The site on this polysaccharide biosynthesis protein is largely hydrophobic: its helices present aliphatic and aromatic side chains, with a few basic residues among them. Such a surface offers few directional interactions to orient a partner, so the problem is how to bury it in one well-defined fit. The starting design is a helical minibinder of 63 residues.

Target sequence: MADKKTGRGKDEVKICIACSAGGHLTEIKLLKKIYEKNEHFFLTFKRNNSLSLSKKEKVYFIKDPSRNPLSLLVNIVQSFRILKKENPDYIISNGAGVAIPACYIAKMMGKKVIFIESFCRMEPSLSGKLAHPVSDLFLVQYPQLKESYKKAVYAGSFI

Starting binder sequence: DESEDLKFLKLFLKMFYKHYEKGYGMSDEQKKEFYKALKYLFKAFDPDVSDEDVYDFFKRFFQ

All structures and changes in binding here are computed, not measured. Each variant is built from and compared with the best design so far, called the reference. Swaps are always in the binder.

## Variant 1: positions 13 and 15

Once Leu13 to Val and Met15 to Val are introduced, the predicted interaction weakens. In the reference, these first-helix residues reach target Leu73 (from Leu13) and target Tyr104 and Met108 (from Met15). The variant cannot be placed reliably. Valine's shorter reach and lower helix propensity may matter, but neither swap is isolated.

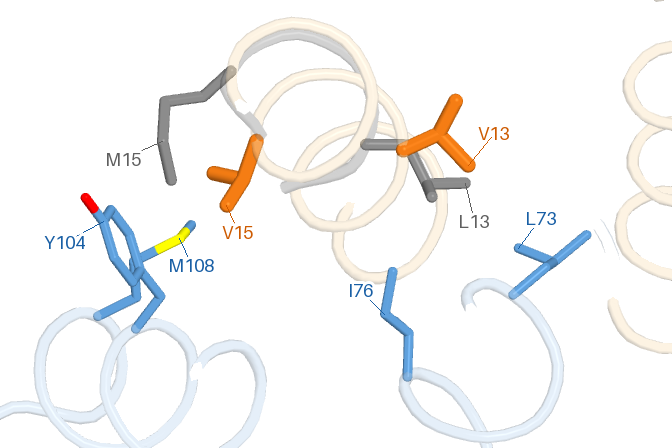
Leu13 to Val and Met15 to Val, overlaid on the reference pose, with old side chains gray, new ones orange, and target Leu73, Ile76, Tyr104 and Met108 blue. In every panel, a dashed line is a polar contact in that particular model; the text counts only contacts that most of the models share.

## Variant 2: position 13

Adding Leu13 to Phe should make binding weaker, by prediction. Leucine rests against target Leu73, while phenylalanine leaves the binding mode uncertain. A rigid ring may fit this space poorly despite being hydrophobic.

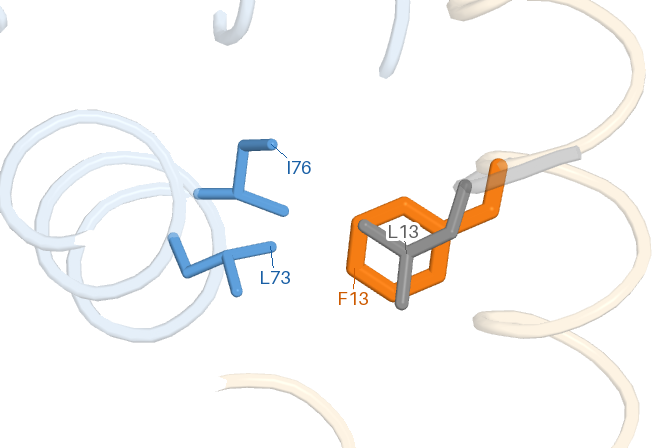
Leu13 to Phe beside target Leu73 and Ile76.

## Variant 3: positions 17 and 23

According to the prediction, Tyr17 to Phe with Gly23 to Ile makes the binder far better at holding the target. Position 17 gives up hydrogen bonds to the backbone of target Pro69 and Leu73 and keeps no stable contact. Ile23 reaches target Leu126, Lys129 and Leu130, where glycine offers nothing. Binder His19 also gains target Pro133, and binder Gln30 hydrogen-bonds to the backbone of target Arg67.

New burial and a firmer helix without glycine are plausible causes, though the credit cannot be divided. Both swaps enter the reference.

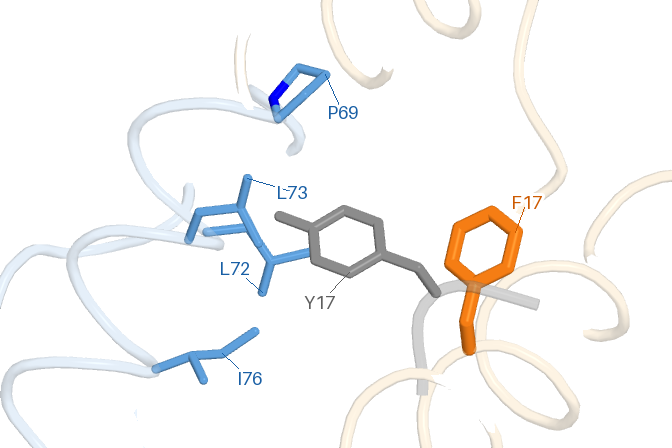
Tyr17 to Phe near target Pro69, Leu72, Leu73 and Ile76.

## Variant 4: position 41

For this binder, Leu41 to Tyr hinders predicted binding. In the second helix, leucine only grazes target Val77, whereas tyrosine covers target Leu73, Val74 and Val77. However, binder His19 loses target Tyr104 and Pro133, and binder Ile23 loses target Leu126. The larger ring may buy local contact by displacing the first helix.

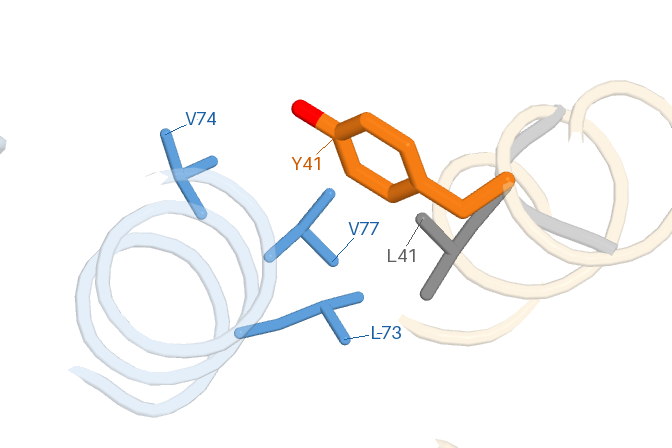
Leu41 to Tyr by target Leu73, Val74 and Val77, with the reference overlaid on the new pose.

## Variant 5: positions 15, 33 and 41

What Met15 to Tyr, Glu33 to Ser and Leu41 to Gly do to computed binding is reduce it. Tyr15 adds target Val134 to methionine's partners, while positions 33 and 41 stay marginal. Binder Phe16 loses target Pro101, and binder Gln30 loses its hydrogen bond. Serine and glycine may loosen the second helix.

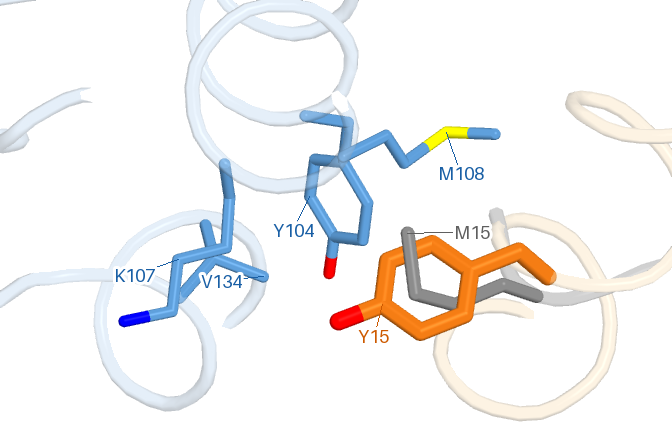
Met15 to Tyr among target Tyr104, Lys107, Met108 and Val134.

## Variant 6: position 15

Once Met15 to Tyr is introduced alone, the modelled interaction persists essentially unaltered. Tyrosine keeps target Tyr104 and Met108 and adds Val134 without clear benefit, so methionine stays. The loss in variant 5 therefore probably involves its second-helix swaps.

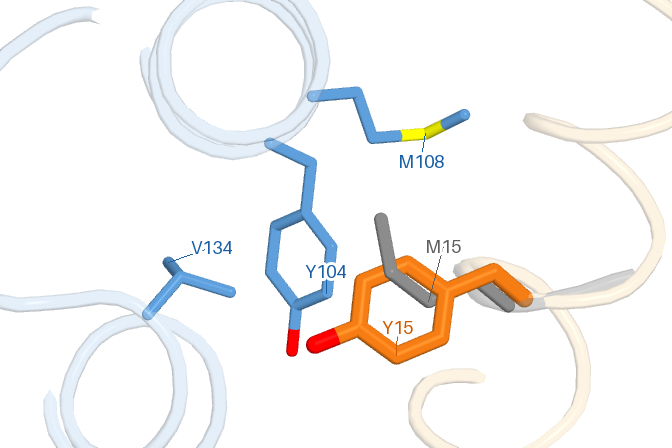
Met15 to Tyr against target Tyr104, Met108 and Val134.

## Variant 7: position 30

Adding Gln30 to Phe is expected to make binding tighter. This second-helix position trades its hydrogen bond to the backbone of target Arg67 for packing against that residue, and keeps target Pro69. Binder Phe16 and Phe17 gain target Leu130 and Ile76, respectively. Covering this patch with a ring may be worth more than a hydrogen bond that water can also supply. Phe30 is carried forward.

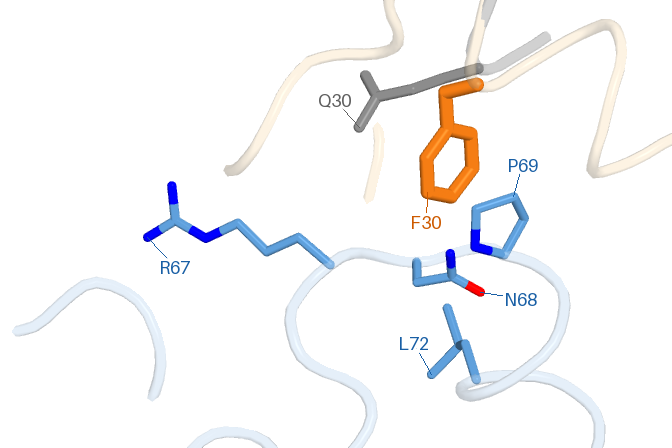
Gln30 to Phe beside target Arg67, Asn68, Pro69 and Leu72.

## Variant 8: positions 12, 16 and 38

According to the prediction, Phe12 to His, Phe16 to Gln and Leu38 to Asn leave the binder far worse at holding the target. Between them, the two phenylalanines cover target Leu72, Ile76, Pro101, Tyr104, Ile105, Met108 and Leu130, while Leu38 just brushes target Leu73. No dependable complex emerges, plausibly because burying polar groups without partners is costly. No single swap can be blamed.

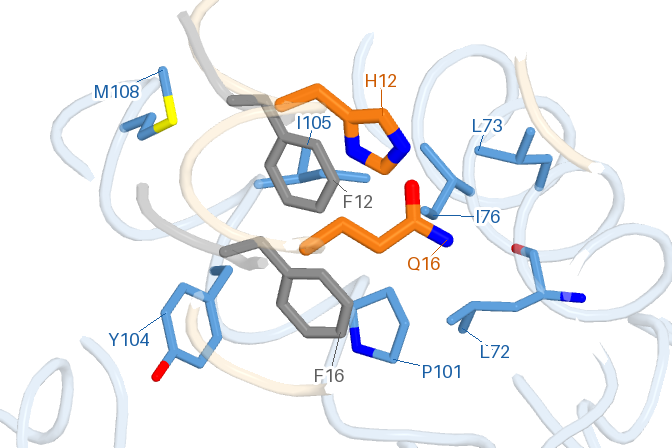
Phe12 to His and Phe16 to Gln, overlaid on the reference pose, near target Leu72, Ile76, Pro101, Tyr104 and Ile105.

## Variant 9: position 20

For this binder, Tyr20 to Leu hinders modelled binding. The side chain's contact moves from target Leu72 to Leu130. Binder Phe16 and Tyr24 both lose that same Leu130, and binder Ile23 loses target Leu126, suggesting that leucine unsettles its neighbours' packing.

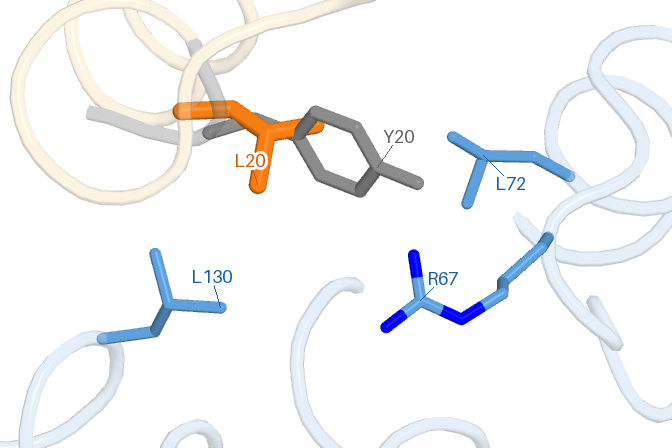
Tyr20 to Leu with target Arg67, Leu72 and Leu130.

## Variant 10: position 45

Relative to the reference, Phe45 to Leu reduces predicted binding. A faint contact with target Arg81 disappears, while binder Leu41 gains target Val77. These small changes do not explain the result.

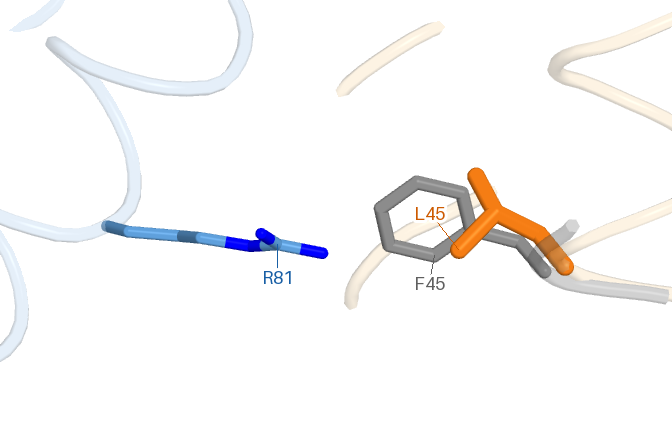
Phe45 to Leu near target Arg81.

## Variant 11: position 8

Once Phe8 to Trp is introduced, the computed interaction strengthens. Early in the first helix, tryptophan keeps target Phe80, Ile105 and Met108 but drops Met109. Binder Phe17 gains target Leu73, and binder Phe12 loses target Pro101. The broader indole may bury more surface, though the contacts alone do not establish this. Trp8 joins the reference.

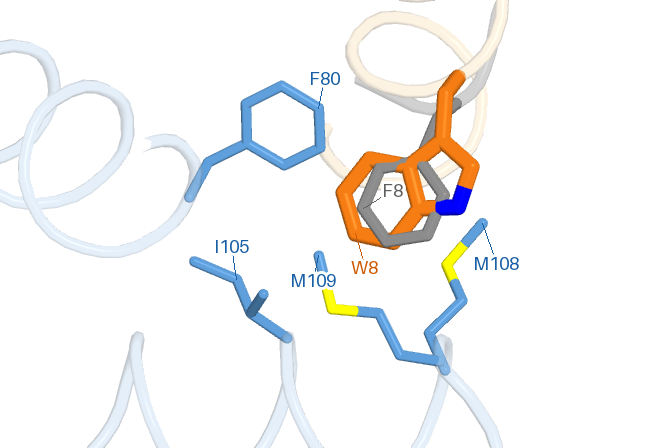
Phe8 to Trp among target Phe80, Ile105, Met108 and Met109.

## Variant 12: positions 8, 37 and 45

Adding Trp8 to Val, Ala37 to Asp and Phe45 to Tyr is predicted to make binding much weaker. Val8 retains only target Phe80. Asp37 hydrogen-bonds to the backbone of target Leu70 but loses Leu73, and Tyr45 leaves target Val77 to skim Arg81. Lost bulk at position 8 and a charge beside leucines are both plausible costs, but they cannot be separated.

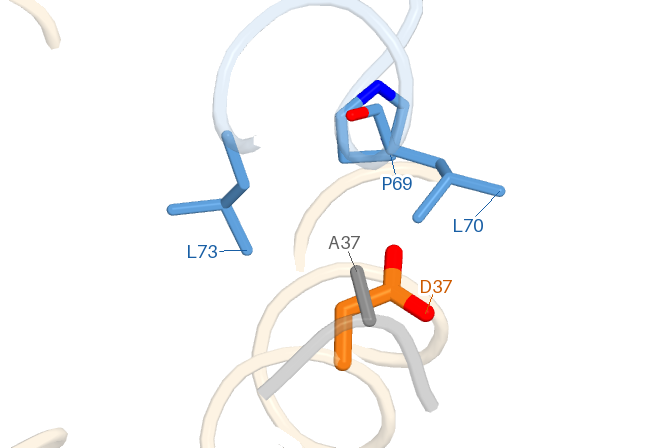
Ala37 to Asp beside target Pro69, Leu70 and Leu73.

## Variant 13: positions 5, 12 and 24

According to the prediction, Asp5 to Glu, Phe12 to Ile and Tyr24 to Ile make the binder better at holding the target. The longer Glu5 moves the salt bridge from target Lys84 to Arg81. Ile12 keeps target Ile105 and Met108, exchanging Ile76 and Tyr104 for Phe80. Ile24 keeps target Leu130 but releases Arg67 and Leu126.

Binder Leu9, Leu13 and Phe16 gain target Val77, Leu73 and Ile100, respectively, although some other contacts lapse. Smaller side chains may let the first helix settle better. All three swaps are carried forward, with none individually credited.

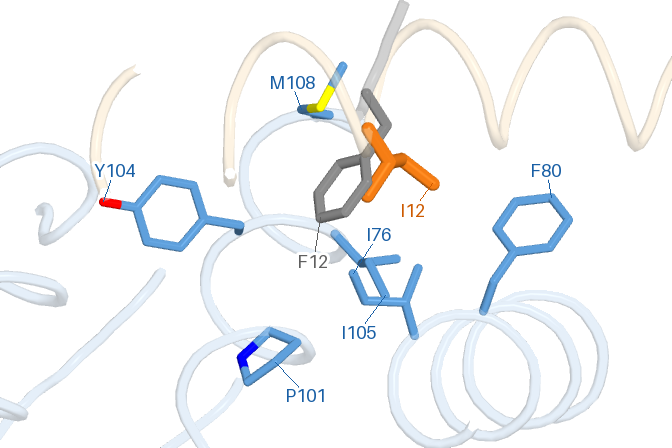
Phe12 to Ile among target Ile76, Phe80, Tyr104, Ile105 and Met108.

## Variant 14: positions 12 and 41

For this binder, Ile12 to Phe with Leu41 to Tyr greatly hinders predicted binding. The binder docks differently: position 12 loses its hold on the target, and position 41 leaves target Leu73 for Ile159. This pair alone cannot show which swap drives the move.

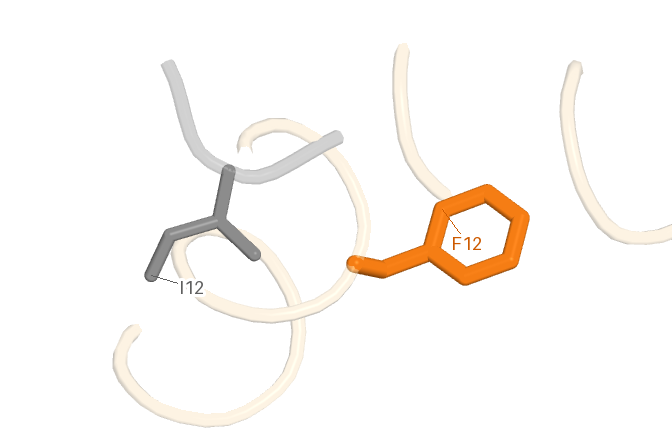
Ile12 to Phe, with the reference overlaid on the new pose and no target residue close enough to draw.

## Variant 15: position 41

What Leu41 to Tyr alone does to computed binding is reduce it sharply. The binder again shifts, with Tyr41 on target Ile159 instead of Leu73, so this swap suffices for a large loss without Phe12. Together with variant 4, this suggests that tyrosine is hard to accommodate here.

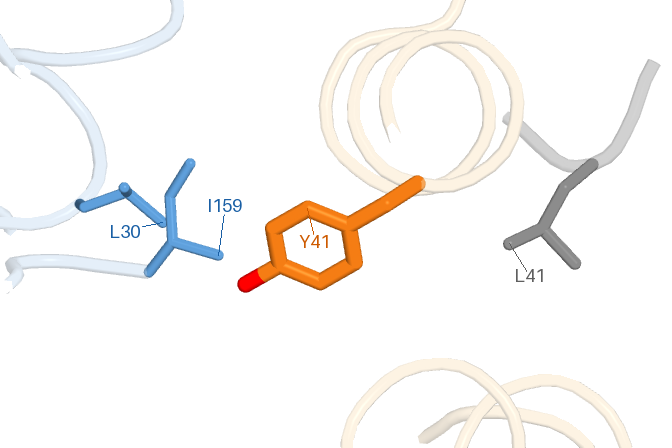
Leu41 to Tyr near target Leu30 and Ile159, with the reference overlaid on the new pose.

## Variant 16: position 15

Once Met15 to Tyr is introduced into the current reference, the predicted interaction stays about the same. Tyrosine again adds target Val134 to Tyr104 and Met108, showing that an extra contact need not improve a design. Methionine remains.

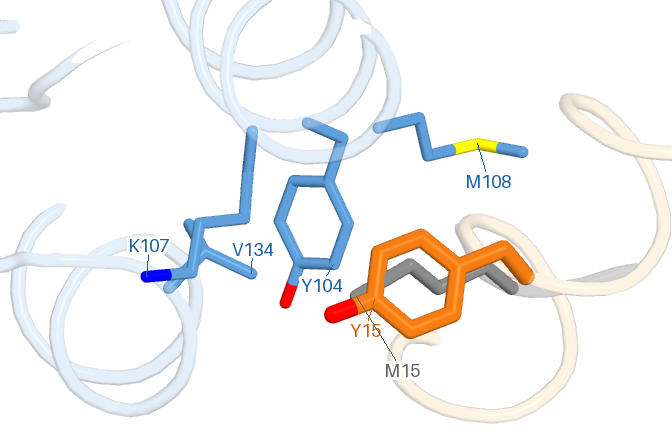
Met15 to Tyr beside target Tyr104, Lys107, Met108 and Val134.

## What the predictions favor

The best design is variant 13, predicted to bind far better than the start, with a confidently modelled interface. It carries Asp5 to Glu, Phe8 to Trp, Phe12 to Ile, Tyr17 to Phe, Gly23 to Ile, Tyr24 to Ile and Gln30 to Phe.

Final binder sequence: DESEELKWLKLILKMFFKHYEKIIGMSDEFKKEFYKALKYLFKAFDPDVSDEDVYDFFKRFFQ

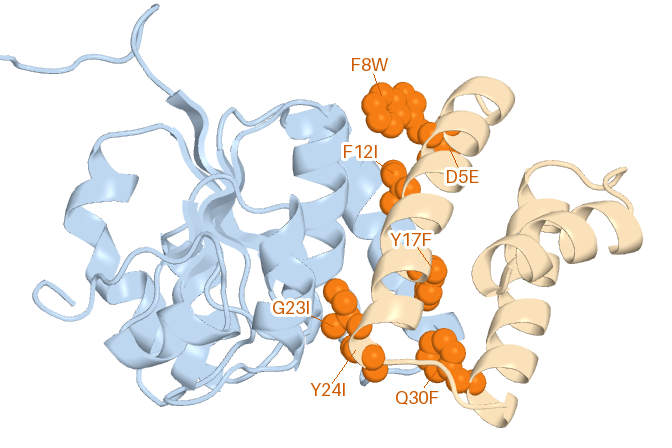
The final complex, with the target pale blue, the binder pale orange, and side chains that differ from the start as orange spheres.

The predictions favor a continuous hydrophobic face on the binder's first helix. Trp8 and Ile12 cover target Phe80 and Met108, and Leu13 meets target Leu73. Aromatics at 16, 17 and 20 gather around target Leu72, while isoleucines at 23 and 24 reach target Leu130. At one end, an acid at position 5 pairs with a basic target residue, and position 15 accepts methionine or tyrosine. On the second helix, the predictions favor Phe30 over target Pro69, Ala37 and Leu41 beside target Leu73, and keeping Phe45. Among the gains, only Trp8 and Phe30 are supported by single swaps.

The swaps to avoid are phenylalanine at 13, leucine at 20 or 45, and especially tyrosine at 41. Combined swaps also argue, less directly, against polar residues at 12, 16, 37 and 38, a small side chain at 8, and poor helix formers. This target appears to want nonpolar side chains sized to each position, so that a new contact does not cost the packing around it.